Reading an Antibody Interface on Arsenate Reductase, Round by Round

Our target is arsenate reductase from Actinomycetes, an enzyme that reduces arsenate to arsenite, and the binder is an antibody Fv.

Target sequence: MEIWHNPRCSKSRAAKQRLDDEGVEYTERRYLDDAPTAEELDHVLTLLGKEPWEIARTKEPAYPKLLEQDRAKWIAHMVANPSLIERPIIIDGDSAHIER

Starting antibody, heavy then light chain: VH: QVQLQESGPGLVQPSQSLSITCTVSGFDFALSAFHWVRQSPGKGLEWLGVIDVSGTTYYNAAFISRLSISKDNSKSQVFFKMNSLQTNDTAIYFCVRFELFDGYRSYWGQGTLVTVSA VL: DVLMTQTPLSLPVSLGDQASISCRSSQTLLGGNVNSYIEWYLQKPGQSPKLLIYKVSNRASGVPDRFSGSGSGTDFTLKISRVEAADLGVYYCFQRAQLPYTFGGGTKLEIK

In silico complex, binder last:
């Protein structure tokens, strides 16, 4: 199990606390410092059942103004600008969800 | 147990196409990405491309004009096709699974030798 | 593309020696401070490469603790504290942080 965590986000802190309270073993991924690779983000998006623009944080300065809806181009942009990625994401084997 | 096994033609003539099938067992094939790597005496190990879980492909730019990777989830098979072979394409071709998260294992097929010769 | 340069190309050792293999990338990789996707593989004759180290410094399952990886930025190192006969073969570094993924040219570890 892996959590894509931002300690400055209250929802991300709450999700981490829930995992700690449940005694679950997990890897904490500080994805702002340890950005996912394109392959990792593509995999997580597939588990979420989402396209990359569906989980992009629209208020971020790096949010693209004129990028066409192309999965590969959006993934490339989001791995270069990980603040765009909605958080937290919980990855558990063959499933994933955004916990808000 | 995890297995990847390549099946290819062995010998190919210059300018012809190469087709290799990778048959996979011991994994949830539909939830895996599969890579192709070749090894030649002149260039060592070269990463050629990947087909992701979603079916999205990424190719090494040096090969993009002649390389196609596809898969069939129902058969647990990955397909590699490369056109316009030349003698410097002689190599051992591998299908590979690199784990992305916990476990960080790599699973390599045994490789198939492809010789490009008149 | 990111060029991975390994040195030395050949490393003759006696059993029990320490061995050190260097890998340098031509540019900083994505996540290239503490979280680079640098891997080290050992290929023995007639075998496929086998993973030793992932994410710069983490040993793969079943890899002895005499193997260690380190590095940051563009400079990465694999060390073997006490070389055994089972350690002989060709070592490759590999970056999986940035497409296209690229291997180093290899380092042959062999007996003097």
């Amino acid at each position: 199990m892996e959590i894509w965590h931002n300690p400055r986000c209250s929802k991300s802190r709450a999700a981490k606390q829930r995992l700690d309270d449940e005694g679950v073993e997990y890897t904490e991924r500080r994805y702002l410092d340890d950005a996912p690779t394109a392959e990792e983000l593509d995999h997580v998006l597939t588990l979420l059942g989402k396209e990359p623009w569906e989980i992009a944080r629209t208020k971020e300065p790096a949010y693209p103004k004129l990028l066409e809806q192309d999965r590969a181009k959006w993934i490339a942009h989001m791995v270069a600008n990980p603040s765009l990625i909605e958080r937290p994401i919980i990855i558990d084997g063959d499933s994933a969800h955004i916990e808000r | 147990q995890v297995q990847l096994q390549e099946s290819g033609p062995g010998l190919v003539q210059p300018s012809q196409s190469l087709s290799i099938t990778c048959t996979v067992s011991g994994f949830d094939f539909a939830l895996s990405a599969f890579h192709w790597v070749r090894q030649s005496p002149g260039k060592g190990l070269e990463w050629l491309g990947v087909i992701d879980v979603s079916g999205t492909t990424y190719y090494n730019a040096a090969f993009i004009s002649r390389l196609s990777i596809s898969k069939d989830n129902s058969k647990s098979q990955v397909f590699f096709k490369m056109n316009s072979l030349q003698t410097n394409d002689t190599a051992i071709y591998f299908c590979v699974r690199f784990e992305l998260f916990d476990g960080y294992r790599s699973y390599w097929g045994q490789g198939t030798l492809v010789t490009v010769s008149a | 593309d990111v060029l991975m340069t390994q040195t030395p190309l050949s490393l003759p050792v006696s059993l029990g020696d320490q061995a050190s293999i260097s890998c340098r990338s031509s540019q900083t990789l994505l996540g290239g401070n503490v979280n680079s996707y640098i891997e080290w593989y050992l290929q023995k004759p007639g075998q496929s490469p086998k993973l030793l180290i992932y994410k710069v410094s983490n040993r793969a399952s079943g890899v002895p603790d005499r193997f260690s990886g380190s590095g940051s930025g563009t400079d990465f190192t694999l060390k073997i504290s006490r070389v055994e006969a089972a350690d002989l073969g060709v070592y490759y570094c590999f970056q999986r942080a940035q497409l296209p993924y690229t291997f180093g040219g290899g380092t042959k570890l062999e007996i003097k």

Structures and outcomes alike are computed: the direction of every binding change is a prediction, and no measurement has confirmed it. Antibody residues carry the word heavy or light and are numbered sequentially along each chain; residues without a chain name belong to the target.

The site centers on a helix bearing E39, E40, D42, H43, V44, T46 and L47. Beside it lie the loop with D33 and D34, a second helix with R71 and A72, and D94. Much of this surface is acidic, with R29 and R71 as positive spots. In the starting model, heavy L100 and F101 rest against the first helix, heavy H35 and light Y101 hydrogen-bond to E39, and light K55 forms a salt bridge with D34. Heavy D52 sits near E39 and D42, acid facing acid.

Round 1. We make three replacements: heavy A33T, heavy L100F and light N35Q. Heavy A33 touches E39, heavy L100 covers E39, E40 and H43, and light N35 rests on D34. The result is a large predicted loss, so the starting design remains the current lead. The model cannot place the new side chains reliably, so their contacts stay unknown. All three are bulkier than what they replace, and crowding is one possible reason.

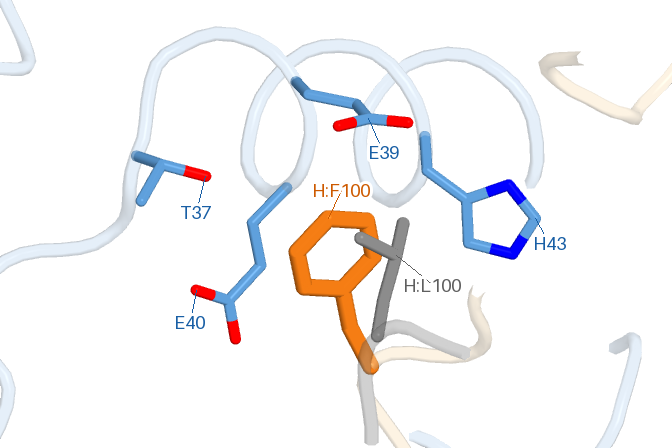
Heavy L100F, with the old side chain gray, the new one orange, and target residues T37, E39, E40 and H43 blue. Dashes in these pictures mark polar contacts in a single prediction; the text follows the consensus of the predictions, so the two can differ.

Round 2. Now a single replacement, heavy T56S. The threonine only grazes D42 and R71. The serine version is expected to be a weaker binder, and the lead stays put. Its pose is too uncertain to read. Serine lacks threonine's methyl group, so a little lost nonpolar surface may matter here.

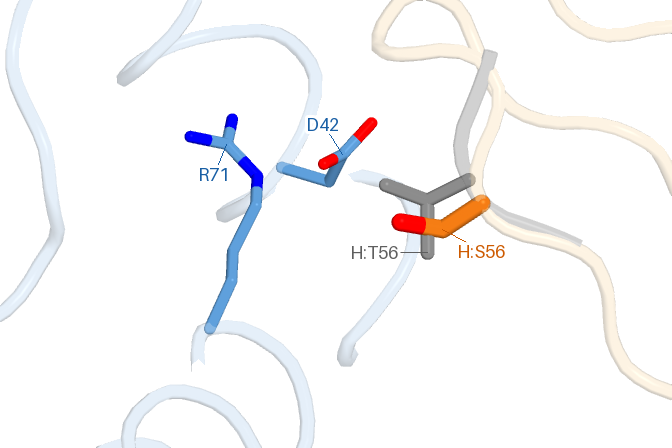
Heavy T56S beside target residues D42 and R71.

Round 3. Heavy F101Y, heavy D102K and light Y37L go in together. Heavy F101 packs against E2, E40, H43 and V44; the side chain of heavy D102 hydrogen-bonds to the backbone of M1; light Y37 hydrogen-bonds to R29 and E40 and also lies against T37. This trio is expected to reduce affinity strongly, and it is set aside. No dependable new contacts emerge. One likely contributor is leucine at light 37, which cannot make tyrosine's side-chain hydrogen bonds.

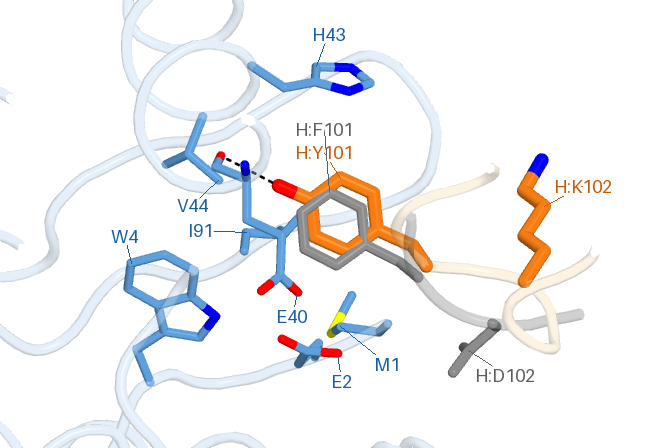
Heavy F101Y and heavy D102K, with target residues M1, E2, W4, E40, H43, V44 and I91.

Round 4. The replacements are heavy L31F, heavy L100V and light N35D. Heavy L31 sits on D94, while heavy L100 and light N35 have the contacts we met in round 1. Again we see a large predicted loss, and the lead is unchanged. The new arrangement can't be trusted in detail. At light 35, though, aspartate brings a negative charge toward D34, which plausibly hurts.

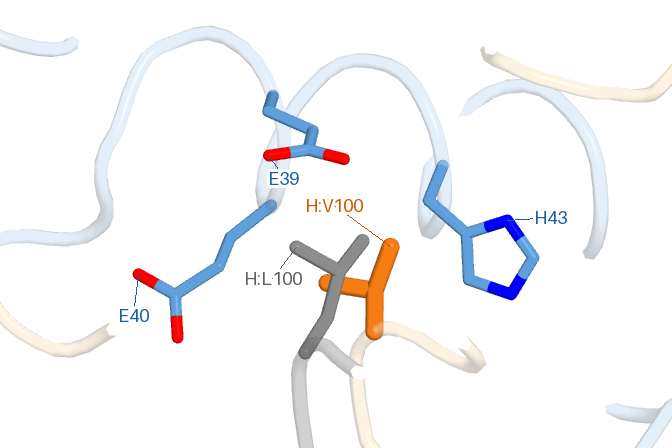
Heavy L100V beside target residues E39, E40 and H43.

Round 5. Heavy T56Q, heavy D102Y and heavy Y104N come next. Heavy T56 grazes D42 and R71, heavy D102 holds the backbone of M1, and heavy Y104 has a slight contact with E40. Together they give a predicted loss, and we keep the lead we had. The model offers no clear view of the replacements. Most of the old contacts are slight, so they don't fully explain the result, and the three effects cannot be separated.

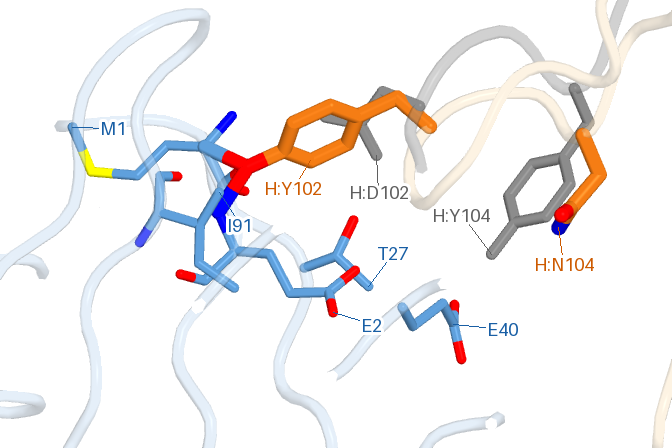
Heavy D102Y and heavy Y104N, with target residues M1, E2, T27, E40 and I91.

Round 6. One replacement: light Y37R. The tyrosine hydrogen-bonds to R29 and E40 and packs on T37 and E40. Arginine brings a large predicted gain, so light R37 is carried forward in the new current lead. It forms salt bridges with D34 and E40, hydrogen-bonds to the backbone of A35 and keeps touching T37, though it also sits near R29, a like charge. Elsewhere, the backbone of heavy V53 now bonds to D42, and heavy Y58 packs on A72 and bonds to its backbone, while heavy D102 loses M1. The likely reason is simple: a positive side chain suits two acidic neighbors.

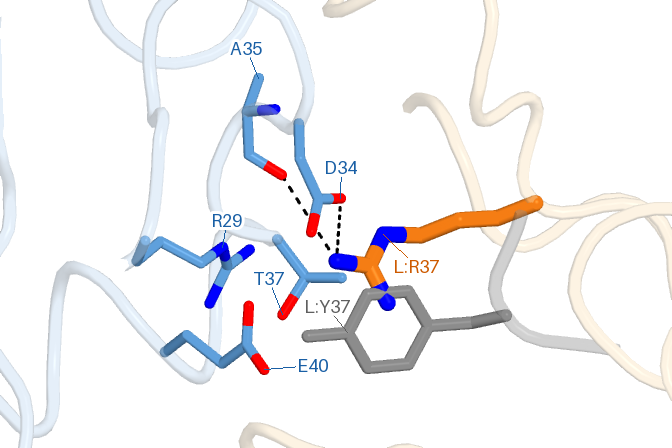
Light Y37R among target residues R29, D34, A35, T37 and E40.

Round 7. On this new lead, we try heavy L31I alone. The leucine now makes only light contact with H43 and D94. Isoleucine is expected to be a much weaker binder, and heavy L31 stays. We have no reliable pose for it. The two side chains match in size and polarity and differ only in shape, so these modest contacts leave such a large drop unexplained.

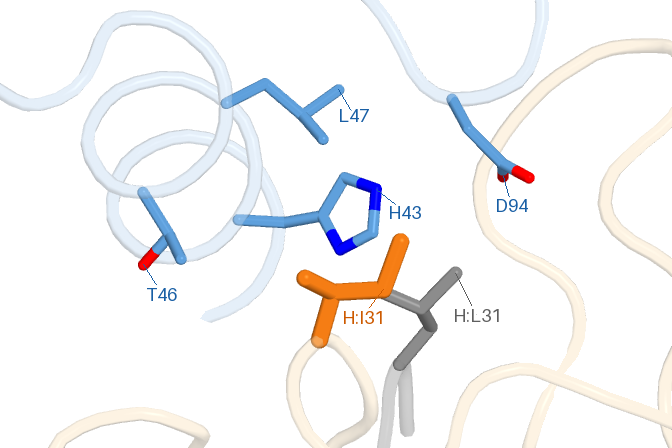
Heavy L31I near target residues H43, T46, L47 and D94.

Round 8. Three replacements again: heavy Y58N, heavy F101I and light L99K. Heavy Y58 packs on A38 and A72 and bonds to the backbone of A72. Heavy F101 lies on E40, H43 and V44, with its own backbone bonded to E40. Light L99 just reaches A38. The set is predicted to lose a great deal of affinity, and the lead holds. Where the new side chains settle is unclear. Asparagine is smaller than tyrosine, so weaker packing at heavy 58 may be part of the story.

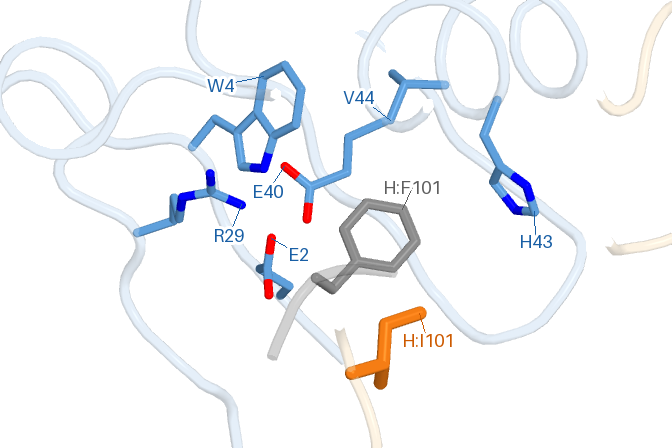
Heavy F101I, laid onto the earlier design's pose, with target residues E2, W4, R29, E40, H43 and V44.

Round 9. Heavy L31V, heavy F101M and light N35L are combined. Heavy L31 and F101 start from the contacts just described; light N35 packs on D34 and hydrogen-bonds to the backbone of D33. We get a predicted loss, with no change of lead. This time the model is readable. Heavy V31 grazes H43, heavy M101 grazes E2, and light L35 has no lasting contact. Heavy D52 also comes close to E39, and heavy S54 leaves R71. Nonpolar leucine cannot replace asparagine's hydrogen bond, a probable part of the cost.

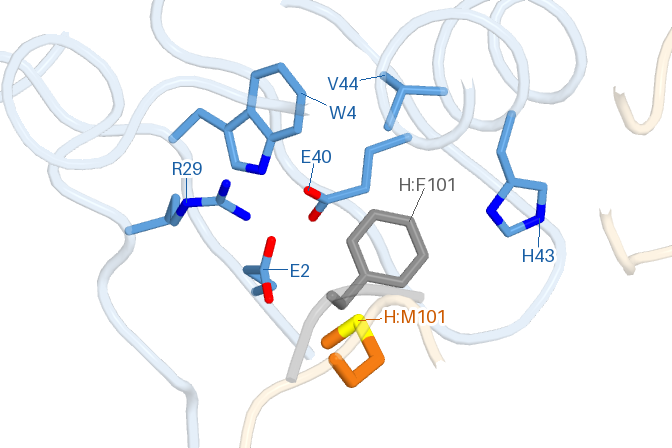
Heavy F101M with target residues E2, W4, R29, E40, H43 and V44.

Round 10. Here are heavy D52T, light L30F and light Y101W. Heavy D52 packs on E39 and D42 despite its like charge near D42; light L30 rests on A80; light Y101 packs on and hydrogen-bonds to E39. The combination is expected to reduce affinity, and it is not kept. Heavy T52 bonds to D42 but gives up E39, light F30 keeps A80, and light W101 moves to T37. The backbone bond from heavy V53 to D42 and the bond from heavy Y58 to A72 also go. Losing grip on E39 from both chains is a plausible reason.

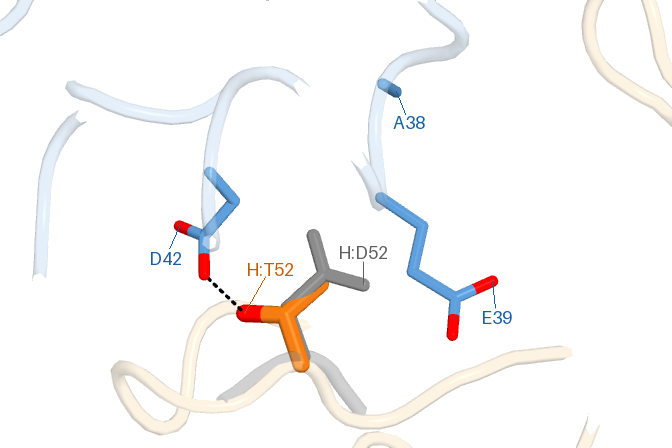
Heavy D52T beside target residues A38, E39 and D42.

Round 11. Heavy T56E, heavy D102I and light N33M are next. In the lead, heavy T56 packs on A72, heavy D102 has no steady partner, and light N33 brushes D33. A large predicted loss follows, and the lead stands. Heavy I102 finds M1, but heavy E56 and light M33 hold nothing steadily. Heavy Y58 lets go of A38 and the backbone of A72, and light L30 leaves A80. Charged glutamate probably suits nonpolar A72 poorly.

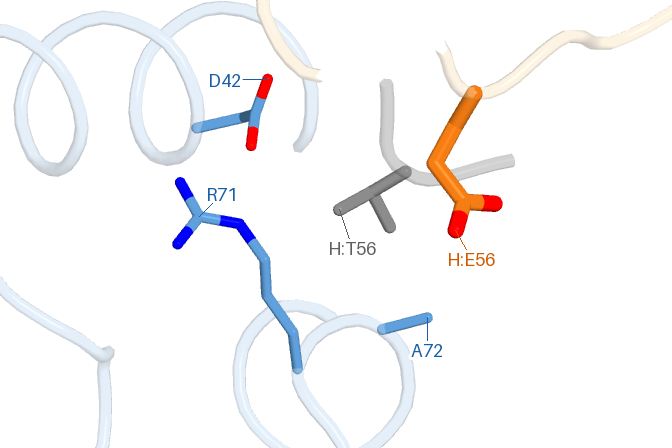
Heavy T56E with target residues D42, R71 and A72.

Round 12. The replacements are heavy S54N, light L30Q and light N33G. Heavy S54 hydrogen-bonds to D42 through both backbone and side chain, and it bonds to and packs on R71. Light L30 and N33 touch A80 and D33. This trio is expected to be a far weaker binder, so none of it is retained. Heavy N54 bonds to T46 instead, light Q30 reaches the backbone of P36, and light G33 has no steady contact. Heavy F101 gains I91, but heavy D52 and V53 lose their holds on E39 and D42. Asparagine's greater size may disturb this tight spot.

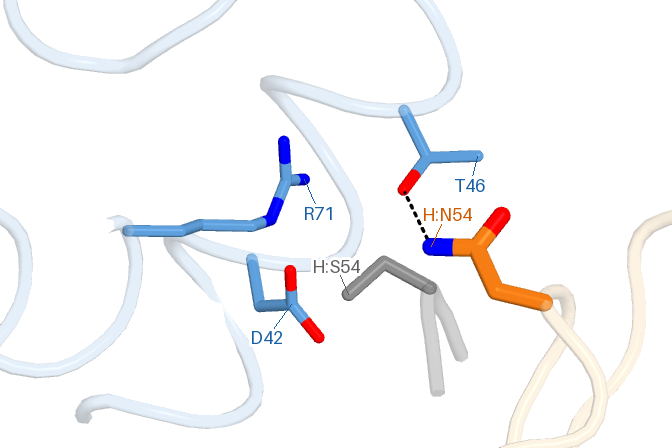
Heavy S54N with target residues D42, T46 and R71.

Round 13. We combine heavy L31T, heavy V53Q and light L99N. Heavy V53 packs on H43 and T46 and bonds to D42 through its backbone; heavy L31 and light L99 make only slight contacts. Predicted affinity falls sharply, and the lead is untouched. The new contacts cannot be resolved. All three replacements trade a nonpolar side chain for a polar one, which may weaken packing.

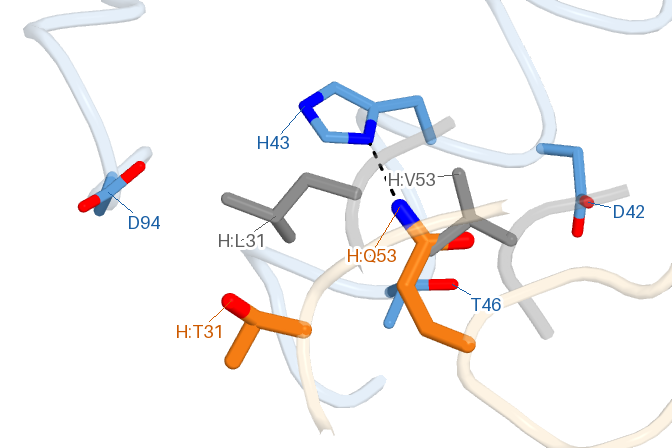
Heavy V53Q and heavy L31T near target residues D42, H43, T46 and D94.

Round 14. Heavy S54G comes alone, at the serine that engages D42 and R71. It brings a large predicted loss, and serine stays. Glycine only skims D42 and T46. Nearby, heavy T56 leaves A72, heavy Y58 drops its bond to the backbone there, and light L30 loses A80. Glycine has no side chain to bond with, the likeliest reason.

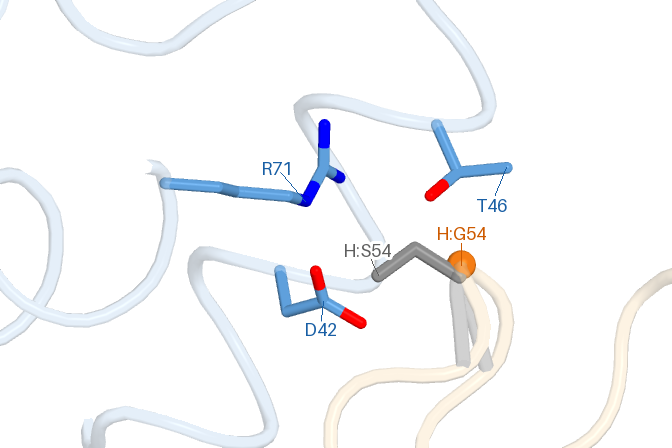
Heavy S54G with target residues D42, T46 and R71.

Round 15. Heavy D52L, heavy T56I and heavy G103T enter together. Heavy D52 lies against E39 and D42, heavy T56 against A72, and heavy G103 has no steady contact. The trio is expected to enhance affinity by a wide margin, so all three join light R37 in the new current lead. Heavy L52 keeps both acidic neighbors without the like charge, and heavy I56 covers R71 and A72. Heavy T103 still touches nothing steadily. Heavy L31 gains L47, though heavy S54 loses its bond to R71 and heavy Y58 its contacts with A38 and the A72 backbone. Removing the acid while keeping its packing probably helps, but the three shares remain unseparated.

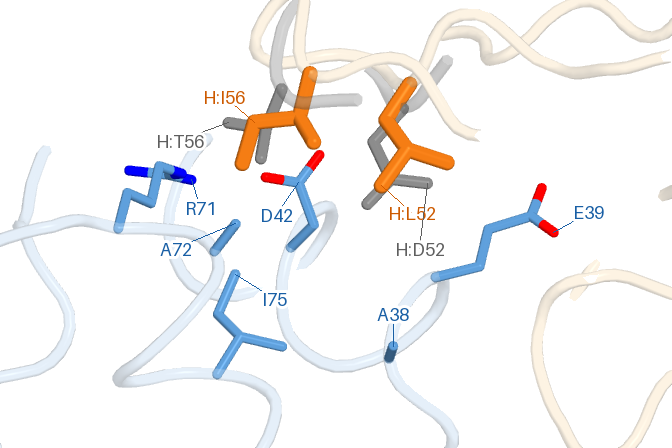
Heavy T56I and heavy D52L with target residues A38, E39, D42, R71, A72 and I75.

Round 16. A single replacement, light A97T, where alanine lightly touches T37. Predicted affinity is essentially unchanged, so alanine stays. Threonine makes the same faint contact, which fits the flat result.

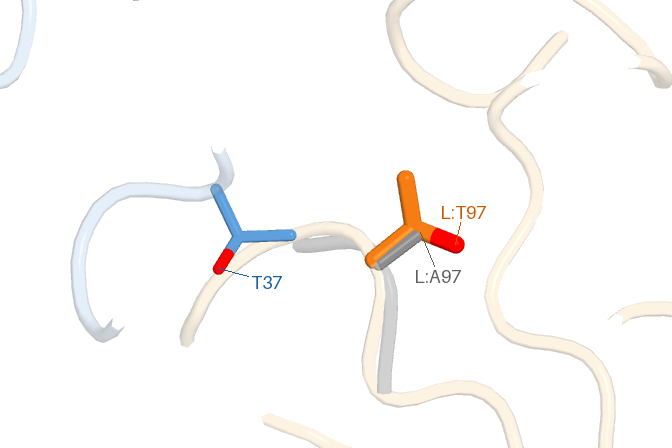
Light A97T beside target residue T37.

Round 17. Light L30G, again alone. In this lead, the leucine merely grazes V79. The prediction barely moves, and leucine is kept. Glycine has no steady contact, so little was there to lose.

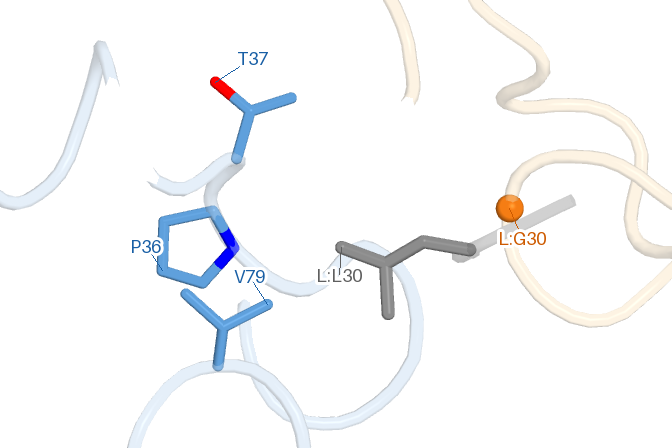
Light L30G near target residues P36, T37 and V79.

The best design is therefore the lead from round 15, with light Y37R, heavy D52L, heavy T56I and heavy G103T. It is predicted to bind far more strongly than the start.

Final antibody, heavy then light chain: VH: QVQLQESGPGLVQPSQSLSITCTVSGFDFALSAFHWVRQSPGKGLEWLGVILVSGITYYNAAFISRLSISKDNSKSQVFFKMNSLQTNDTAIYFCVRFELFDTYRSYWGQGTLVTVSA VL: DVLMTQTPLSLPVSLGDQASISCRSSQTLLGGNVNSRIEWYLQKPGQSPKLLIYKVSNRASGVPDRFSGSGSGTDFTLKISRVEAADLGVYYCFQRAQLPYTFGGGTKLEIK

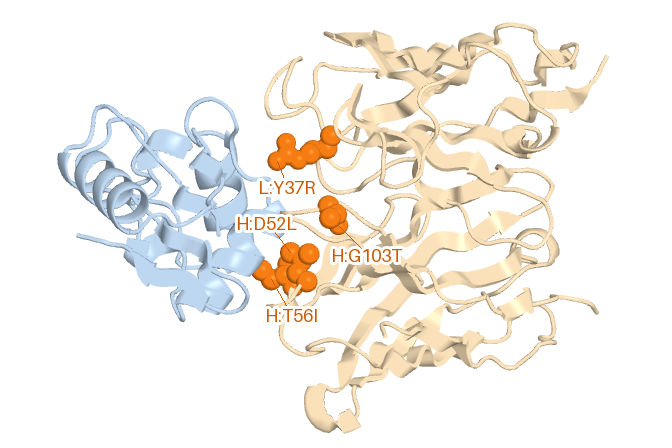
The whole final complex, target pale blue and binder pale orange, with side chains that differ from the start as orange spheres.

What does this target want from a binder? The predictions favor a positive side chain at light 37, where arginine meets D34 and E40; this is the clearest lesson, because it was tested alone. At heavy 54 they favor serine, small yet able to hydrogen-bond to D42: glycine alone costs much, and asparagine lost in company. At heavy 31 they favor leucine, since even isoleucine alone falls far.

Around heavy 52 and 56, nonpolar side chains that keep contact look best: leucine over E39 and D42, isoleucine over R71 and A72. That advice is less certain, because they arrived together with heavy G103T. Serine alone at heavy 56 lost, as did sets containing glutamine or glutamate there.

Heavy L100 and F101 cover the central helix, and light N35 meets D34. Every set that altered them lost, but always alongside other changes, so keeping them is sensible rather than proven. The same caution covers light Y101, which bonds to E39. Light 30 and 97 look tolerant of the single changes tried in the final lead. Above all, avoid placing acids against E39, E40, D42 and D34, and avoid giving up established contacts merely to remove a charge.